# Side-chain replacements in a minibinder against a MazG-like protein

The target is an NTP pyrophosphohydrolase MazG-like domain-containing protein from Pseudomonadota.

Target sequence: MLDKLLEEVGEVRAEFDCGADPARLENEIGDVLFVAVNLAHHASVDFSRALRHANAKFERRFRKMEELAAADGGSFGKLDLAGQEALWQRVKAQEPTA

Starting binder sequence: SEREAYQRLVAEVLRLLRAGEAEAAVDALFDASNSPALKDSPSLIAFGLTVVKAIYQSNPDASPEFKQAMRDLARELKRKRGLSDDAADFYLRQ

A model of the two together, with the target as the first chain:
């Protein structure tokens, strides 16, 4: 649910990119997050728990990235941006599908 | 209590964002991350990371100073989770 709302904010921002005022974009982010918190509450979803789960997913993947980089004889920090992204995609590809 | 302090912070940060005061929202998160009530709160850390990533990705033209403040916050919060500055910098790009 929250990830979908963030995707929708990105799509709306892209549609207004040519004339969007940065301050207006910040207001829209606040409005979307406010709506997301209210929707989670209305749906009896624990907003804080949902955020902690998303955070833990990133942590698990990043630690696996560090393990893979070390197994390759290097480290995450020595990779360029493209190498870091490729490693992230490797970790995601190794995860079981839901 | 930690729960009450967290709920007050969430309300304050959202109010600031809706008012277009993203710099003040980041400052409030920094202050909370160093406060006795919230400095080790997993809920604060997750909320702060979610908010700072959203602001960072929505403001590619932010001043170098504000971008650095957002990176500093993400790094501090990730360090509380035992993750490196590289992890924080990568997180902000995802």
């Amino acid at each position: 649910m929250l990830d979908k709302l963030l995707e929708e904010v990105g799509e709306v921002r892209a549609e207004f990119d040519c004339g969007a005022d940065p301050a207006r974009l910040e207001n829209e982010i606040g409005d979307v997050l406010f709506v997301a918190v209210n929707l989670a509450h209305h749906a009896s979803v624990d907003f804080s728990r949902a955020l902690r789960h998303a955070n833990a997913k990133f942590e698990r993947r990043f630690r696996k990235m560090e393990e893979l980089a070390a197994a390759d004889g290097g480290s995450f920090g020595k990779l360029d941006l493209a190498g870091q992204e490729a490693l992230w995609q490797r970790v995601k590809a190794q995860e079981p599908t839901a | 209590s930690e729960r009450e302090a967290y709920q007050r912070l969430v309300a304050e940060v959202l109010r600031l964002l809706r008012a277009g005061e993203a710099e003040a929202a980041v400052d409030a998160l920094f202050d909370a991350s160093n406060s006795p009530a919230l400095k080790d709160s997993p809920s604060l850390i997750a909320f702060g990371l979610t908010v700072v990533k959203a602001i960072y990705q929505s403001n590619p033209d932010a001043s170098p100073e504000f971008k650095q403040a957002m990176r500093d916050l993400a790094r501090e919060l990730k360090r509380k989770r035992g993750l490196s500055d590289d992890a924080a910098d990568f997180y902000l790009r995802q």

All structures and effects on binding are computed, and none has been tested experimentally.

## 1. Positions 46, 54 and 86

Binding is evaluated for aspartate in place of Ala46, leucine in place of Ala54 and serine in place of Asp86, which together hurt predicted binding. On binder helix 3, Asp46 adds a salt bridge to target Arg52 and hydrogen bonds to target Asn55, while Leu54 reaches target Ile29 and Leu33. Ser86, on helix 5, still meets target Phe76. However, Arg52 loses its hydrogen bond to binder Ser43 and lies near the like-charged binder Arg81, which may offset the gains. The starting design remains the baseline.

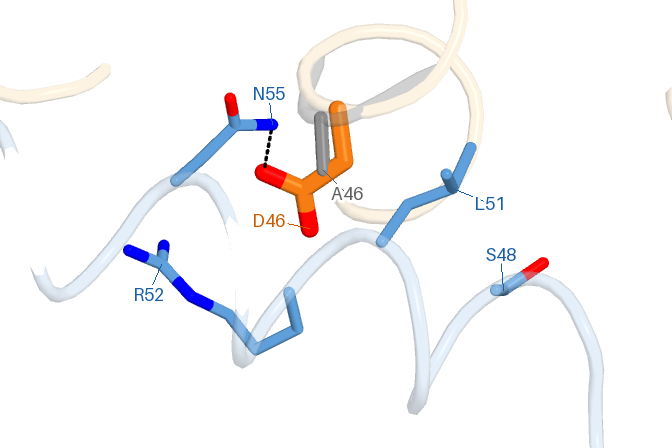
Aspartate in place of Ala46 beside target Ser48, Leu51, Arg52 and Asn55, with the old side chain gray, the new one orange and target residues blue. Here and below, any dashes link polar atoms that lie close in one sampled model; the text follows the consensus of the predictions, so the two can differ.

## 2. Positions 10 and 43

If arginine is put in place of Val10 and aspartate in place of Ser43, the binder is predicted to bind better. Val10, on helix 1, has no lasting contact, whereas the longer arginine reaches target Phe47 and hydrogen-bonds to target Ser48. On helix 3, Asp43 turns a hydrogen bond with target Arg52 into a salt bridge. Either the added reach or the charge pairing could account for the gain, and this mutant becomes the baseline.

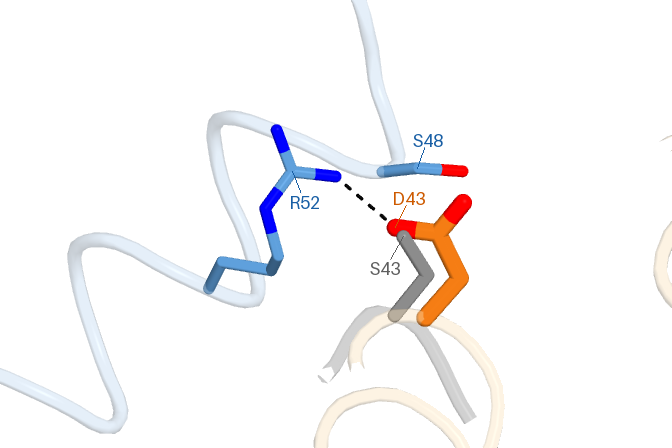
Aspartate in place of Ser43, with target Ser48 and Arg52.

## 3. Positions 49 and 58

In silico, the affinity of the mutant with lysine in place of Leu49 and threonine in place of Ser58 declines sharply relative to the baseline. Beforehand, Leu49 on helix 3 rests against target Asn55, and loop residue Ser58 against target Leu25 and Ile29. The mutant cannot be placed reliably on the target, so contacts offer no explanation. Both replacements are dropped.

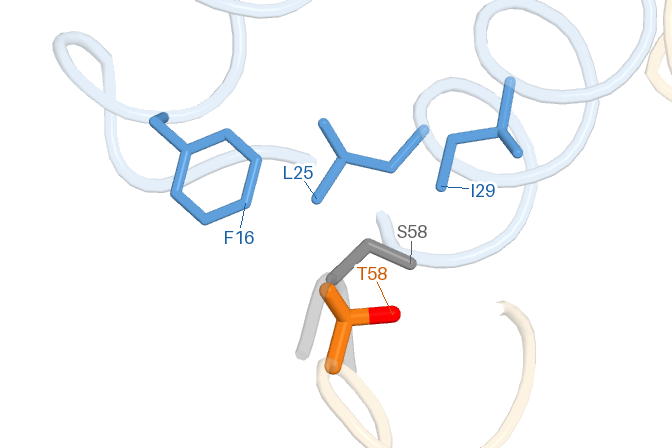
Threonine in place of Ser58, overlaid on the earlier pose, with target Phe16, Leu25 and Ile29.

## 4. Positions 22, 54 and 61

Glycine in place of both Ala22 and Asp61, with leucine in place of Ala54, is a predicted improvement. Leu54 extends alanine's contact with target Ile29 to Leu33, plausibly covering more nonpolar surface. Gly22, on helix 2, trades packing against target Glu26 for a backbone hydrogen bond, while loop position 61 still has no steady partner. Leu54 also appears in the unfavorable first mutant, so it does not guarantee a gain. All three replacements enter the baseline.

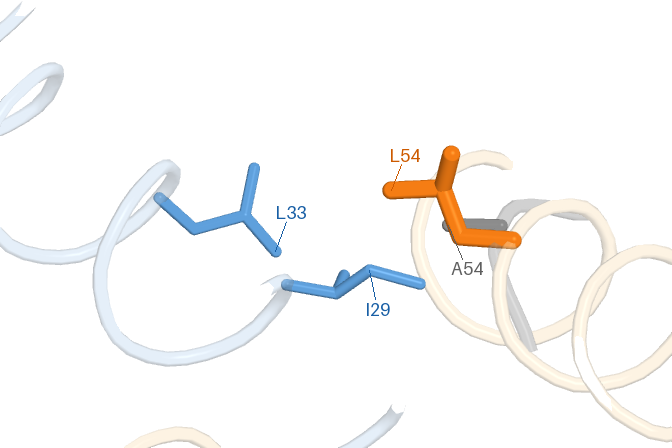
Leucine in place of Ala54, with target Ile29 and Leu33.

## 5. Positions 10, 58 and 94

Introducing lysine in place of Arg10, arginine in place of Ser58 and asparagine in place of Gln94 gives a decline in computed binding. Lys10 keeps the charge but loses the hydrogen bond to target Ser48, and the shorter, C-terminal Asn94 loses its hold on target Trp88. Arg58 exchanges target Leu25 for Phe16 and Ile29. The lost bonds suggest that geometry matters even between chemically similar residues. The baseline stands.

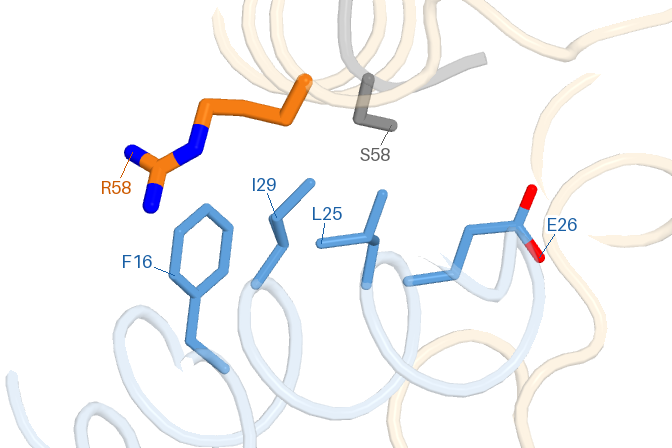
Arginine in place of Ser58, with target Phe16, Leu25, Glu26 and Ile29.

## 6. Positions 47 and 90

With glutamine in place of binder Phe47 and leucine in place of Phe90, modeled binding is far worse. In the baseline, Phe47 on helix 3 touches target Leu51, and Phe90 on helix 5 nests among target Phe58, Phe62, Met65, Phe76, Gln84 and Trp88. Removing both rings probably costs nonpolar packing, although the mutant yields no trustworthy complex to confirm this. It is discarded.

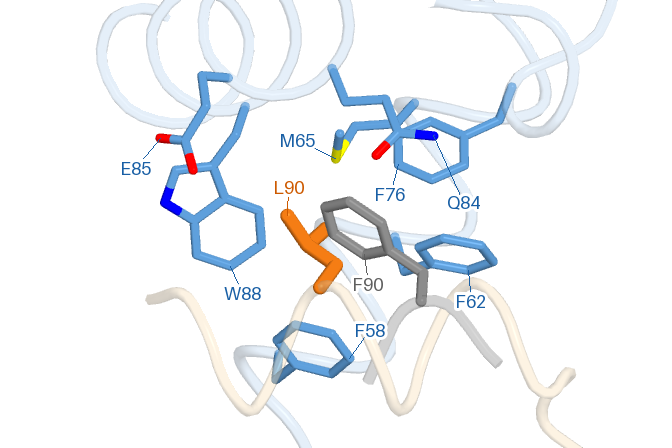
Leucine in place of Phe90, with target Phe58, Phe62, Met65, Phe76 and Trp88.

## 7. Positions 6, 10 and 58

Binding is evaluated for leucine in place of Tyr6, histidine in place of Arg10 and arginine in place of Ser58, which together greatly hurt predicted binding. Both helix 1 replacements give up hydrogen bonds to target Ser48, and Arg58 finds no stable partner. Binder Leu17 and Arg18 also lose their backbone bonds to target Asn27, suggesting that helix 1 is less well anchored. None is retained.

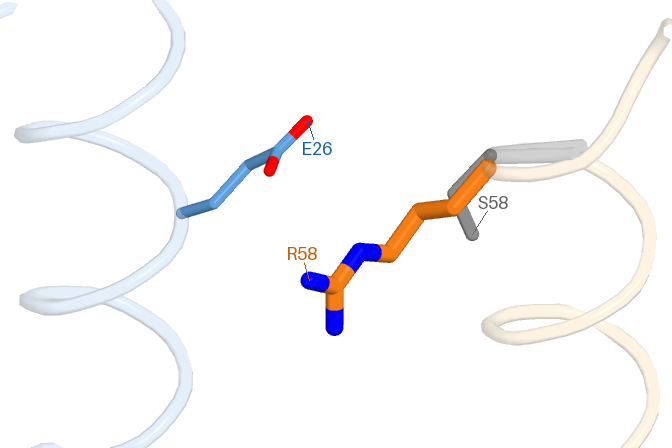
Arginine in place of Ser58 near target Glu26, with the old binder overlaid on the new pose.

## 8. Positions 10 and 43

If tyrosine is put in place of Arg10 and glutamate in place of Asp43, the binder is expected to bind worse. Tyr10 lies against target Val37 and Phe47, and Glu43 preserves the salt bridge to target Arg52. Neither retains contact with target Ser48, however, and binder Tyr6 loses its packing there. Added aromatic surface apparently does not compensate, and the baseline is unchanged.

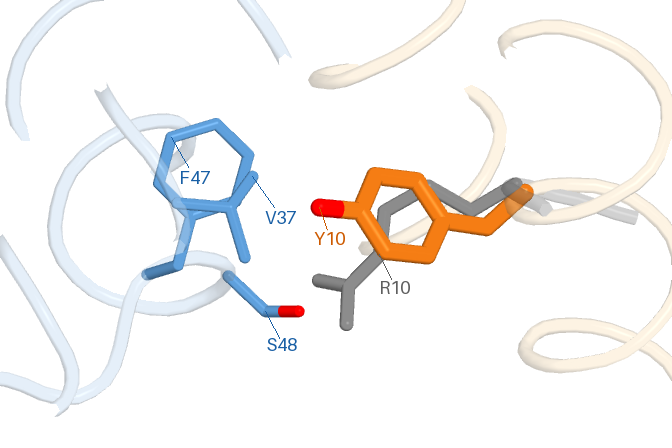
Tyrosine in place of Arg10, with target Val37, Phe47 and Ser48.

## 9. Positions 42, 83 and 91

In silico, affinity with asparagine in place of Pro42 and tryptophan in place of both Leu83 and Tyr91 falls below that of the baseline. Position 42, on helix 3, still only grazes target Arg52, and position 91, on helix 5, still meets target Phe58. Loop residue Trp83 gains target Phe62 and a hydrogen bond to target Glu59, but binder Arg81 loses packing against Glu59 and a backbone bond to target Arg63. The large indole may disturb its neighbor. The mutant is set aside.

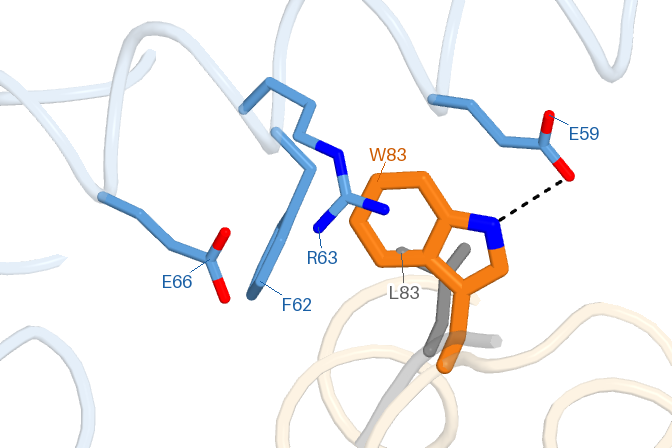
Tryptophan in place of Leu83, with target Glu59, Phe62, Arg63 and Glu66.

## 10. Positions 43, 46 and 90

Combining threonine in place of Asp43, serine in place of Ala46 and tryptophan in place of Phe90 is a predicted setback. Thr43 reduces the salt bridge with target Arg52 to a hydrogen bond. Ser46 and Trp90 keep the earlier partners, with Trp90 adding target Glu85. Binder Tyr6 also leaves target Ser48, and binder Arg10 leaves target Phe47, so the cost may arise around position 43. The baseline is kept.

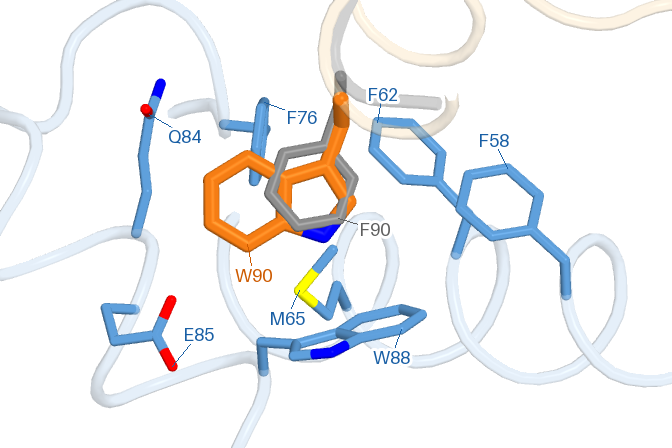
Tryptophan in place of Phe90, with target Phe58, Phe62, Phe76, Glu85 and Trp88.

## 11. Positions 17 and 18

Introducing isoleucine in place of Leu17 and glutamine in place of Arg18 brings a decline in modeled binding. Both helix 1 positions lose backbone hydrogen bonds to target Asn27, and neutral Gln18 offers target Asp31 a hydrogen bond instead of a salt bridge. These losses plausibly outweigh the new contact between Ile17 and target Ile29. Neither replacement is carried forward.

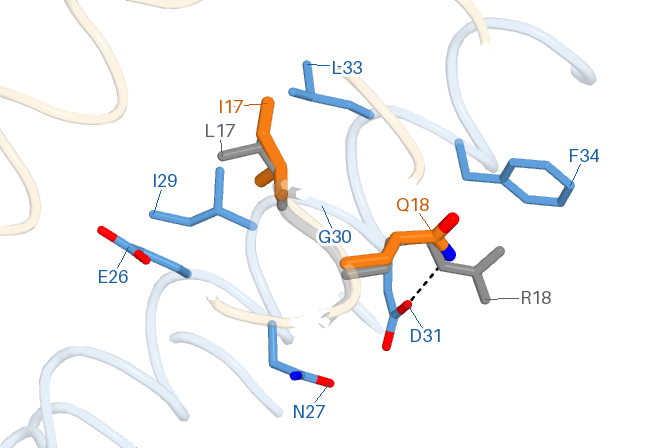
Glutamine in place of Arg18 and isoleucine in place of Leu17, with target Asn27, Ile29, Gly30, Asp31 and Phe34.

## 12. Positions 43 and 54

With glutamate in place of Asp43 and tyrosine in place of Leu54, computed binding is much worse. Glu43 keeps its partners, but target Ser48 loses its packing with binder Tyr6 and its hydrogen bond with binder Arg10. Tyr54 retains target Ile29 but not Leu33. The longer acid may unsettle its surroundings, and a bulky phenol may suit the aliphatic patch poorly. Both are rejected.

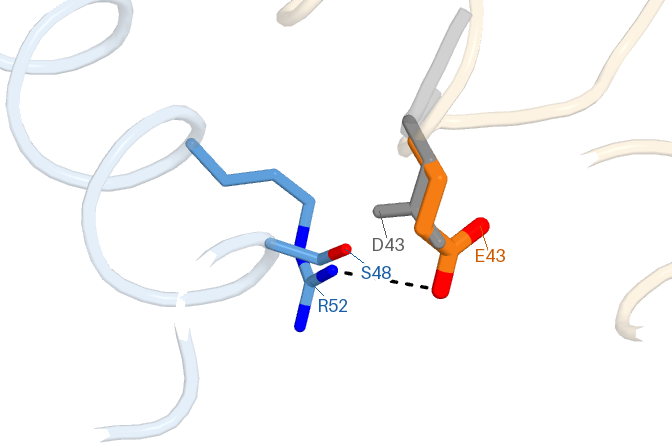
Glutamate in place of Asp43, with target Ser48 and Arg52.

## 13. Positions 22 and 86

Binding is evaluated for threonine in place of Gly22 and serine in place of Asp86, which together weaken it in the model. Thr22 touches target Glu26 without glycine's backbone bond, while Ser86 preserves contact with target Phe76. Target Asn27 gains a backbone bond with binder Gly20 but loses those with Leu17 and Arg18. A branched side chain may hinder close backbone approach here. The baseline stays.

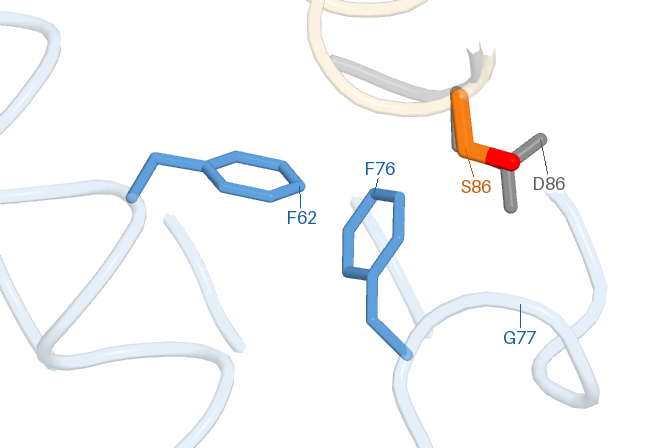
Serine in place of Asp86, with target Phe62, Phe76 and Gly77.

## 14. Positions 82, 90 and 94

If tryptophan is put in place of Gly82, isoleucine in place of Phe90 and valine in place of Gln94, the binder is predicted to bind far worse. Loop residue Gly82 originally just brushes target Arg63, whereas Phe90 occupies the aromatic pocket and Gln94 hydrogen-bonds to target Trp88. Losing the ring and the amide is a plausible cause, but no dependable binding arrangement emerges to check it. The mutant is dropped.

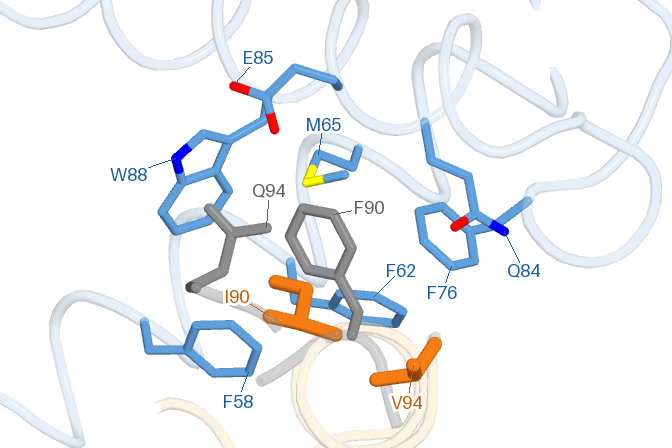
Isoleucine in place of Phe90 and valine in place of Gln94, overlaid on the earlier pose, with target Phe58, Phe62, Phe76, Glu85 and Trp88.

## 15. Positions 21, 58 and 83

In silico, affinity with aspartate in place of Glu21, glycine in place of Ser58 and isoleucine in place of Leu83 is about on par with the baseline. All lie in loops. Position 21 remains marginal to target Glu26, Gly58 only skims target Phe16, Leu25 and Ile29, and Ile83 keeps target Glu59 while releasing Arg63. The lost contacts appear dispensable, but without a gain the baseline is retained.

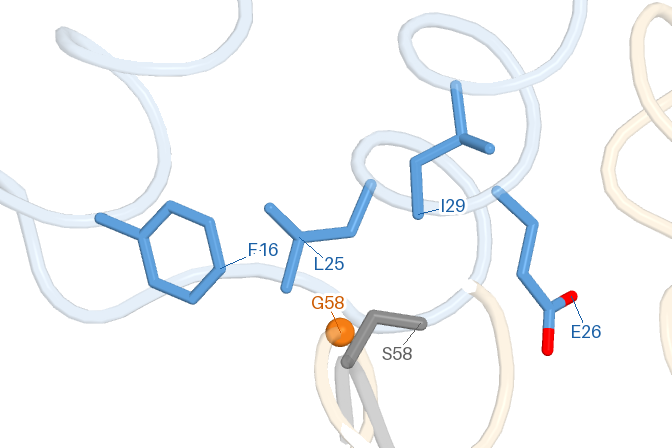
Glycine in place of Ser58, with target Phe16, Leu25, Glu26 and Ile29.

## 16. Positions 10 and 54

Proline in place of Arg10, with phenylalanine in place of Leu54, is expected to be a major setback. Pro10 loses arginine's contacts with target Phe47 and Ser48 and, lacking a backbone amide hydrogen, may destabilize helix 1. Phe54 still meets target Ile29 and Leu33, so the contacts point toward proline, although its effect is not isolated. Neither is adopted.

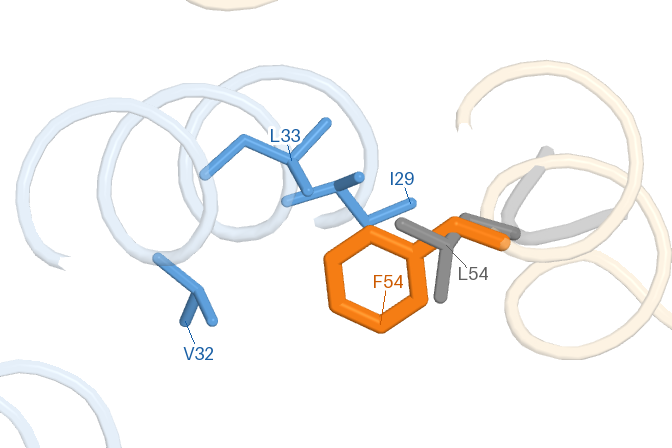
Phenylalanine in place of Leu54, with target Ile29, Val32 and Leu33.

## 17. Positions 47 and 81

Introducing glutamate in place of binder Phe47 and valine in place of Arg81 produces a steep decline in predicted binding. Glu47 hydrogen-bonds to target Ser48 but puts a charge against nonpolar target Phe47 and Leu51, probably at a desolvation cost. Binder Tyr6 loses Ser48, and binder Arg10 loses target Phe47. On helix 4, Val81 cannot maintain the salt bridge to target Glu59. The baseline holds.

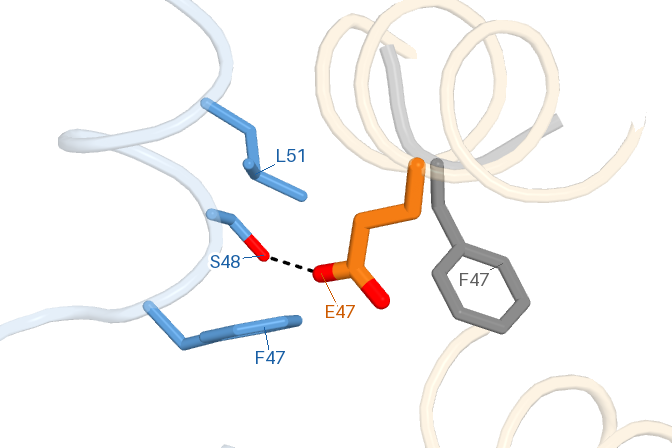
Glutamate in place of binder Phe47, with target Phe47, Ser48 and Leu51.

## 18. Positions 14 and 58

With isoleucine in place of Leu14 and aspartate in place of Ser58, modeled binding is better. On helix 1, Ile14 adds target Phe34 to leucine's contact with target Leu33, while Asp58 shifts from target Leu25 to Ala14. Binder Asn59 now meets Leu25, although binder Leu54 loses Leu33. Closer nonpolar fit or a repositioned loop could explain the gain, and both replacements are kept.

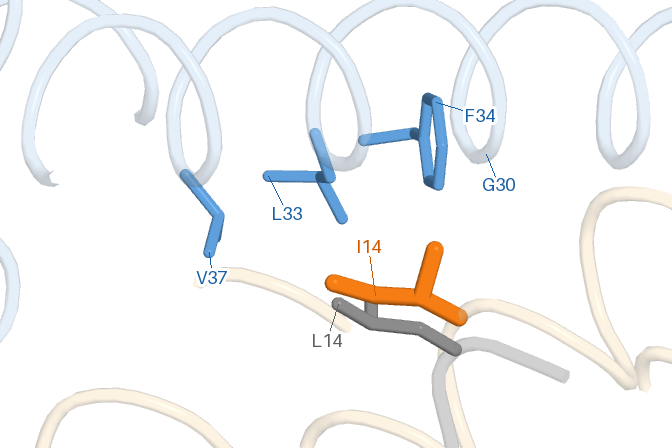
Isoleucine in place of Leu14, with target Gly30, Leu33, Phe34 and Val37.

## The resulting design and the target's preferences

Mutant 18 is the best design overall and is predicted to bind far better than the start. It carries the replacements Arg10, Ile14, Gly22, Asp43, Leu54, Asp58 and Gly61.

Final binder sequence: SEREAYQRLRAEVIRLLRAGEGEAAVDALFDASNSPALKDSPDLIAFGLTVVKLIYQDNPGASPEFKQAMRDLARELKRKRGLSDDAADFYLRQ

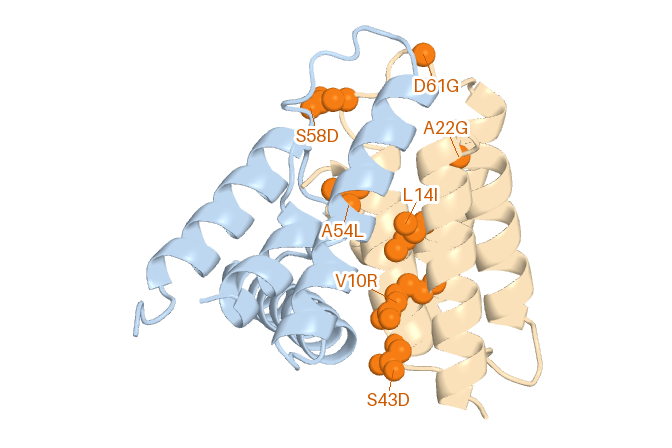
The final complex, with the target pale blue, the binder pale orange and side chains that differ from the start as orange spheres.

Because every mutant combines replacements, individual preferences are inferences. Around target Ser48 and Arg52, the predictions favor hydrogen-bonding side chains at binder positions 6 and 10 (tyrosine and arginine) and a short acid at 43. Along target Glu26 to Phe34, they favor glycine at binder position 22, backbone bonds from Leu17 and Arg18, a positive charge at 18 facing target Asp31, and aliphatic side chains at 14 and 54.

The predictions also favor keeping binder Phe47 against target Leu51, Phe90 in the aromatic pocket, Arg81 paired with target Glu59, and Gln94 within reach of target Trp88. Binder loop position 58 accommodates serine, glycine or aspartate.

In the combinations examined, the predictions disfavor proline at binder position 10, a longer or neutral side chain at 43, polar residues at 47, aromatic rings at 54, arginine at 58 and aliphatic residues at 90. They generally favor new contacts that leave neighboring hydrogen bonds and salt bridges intact.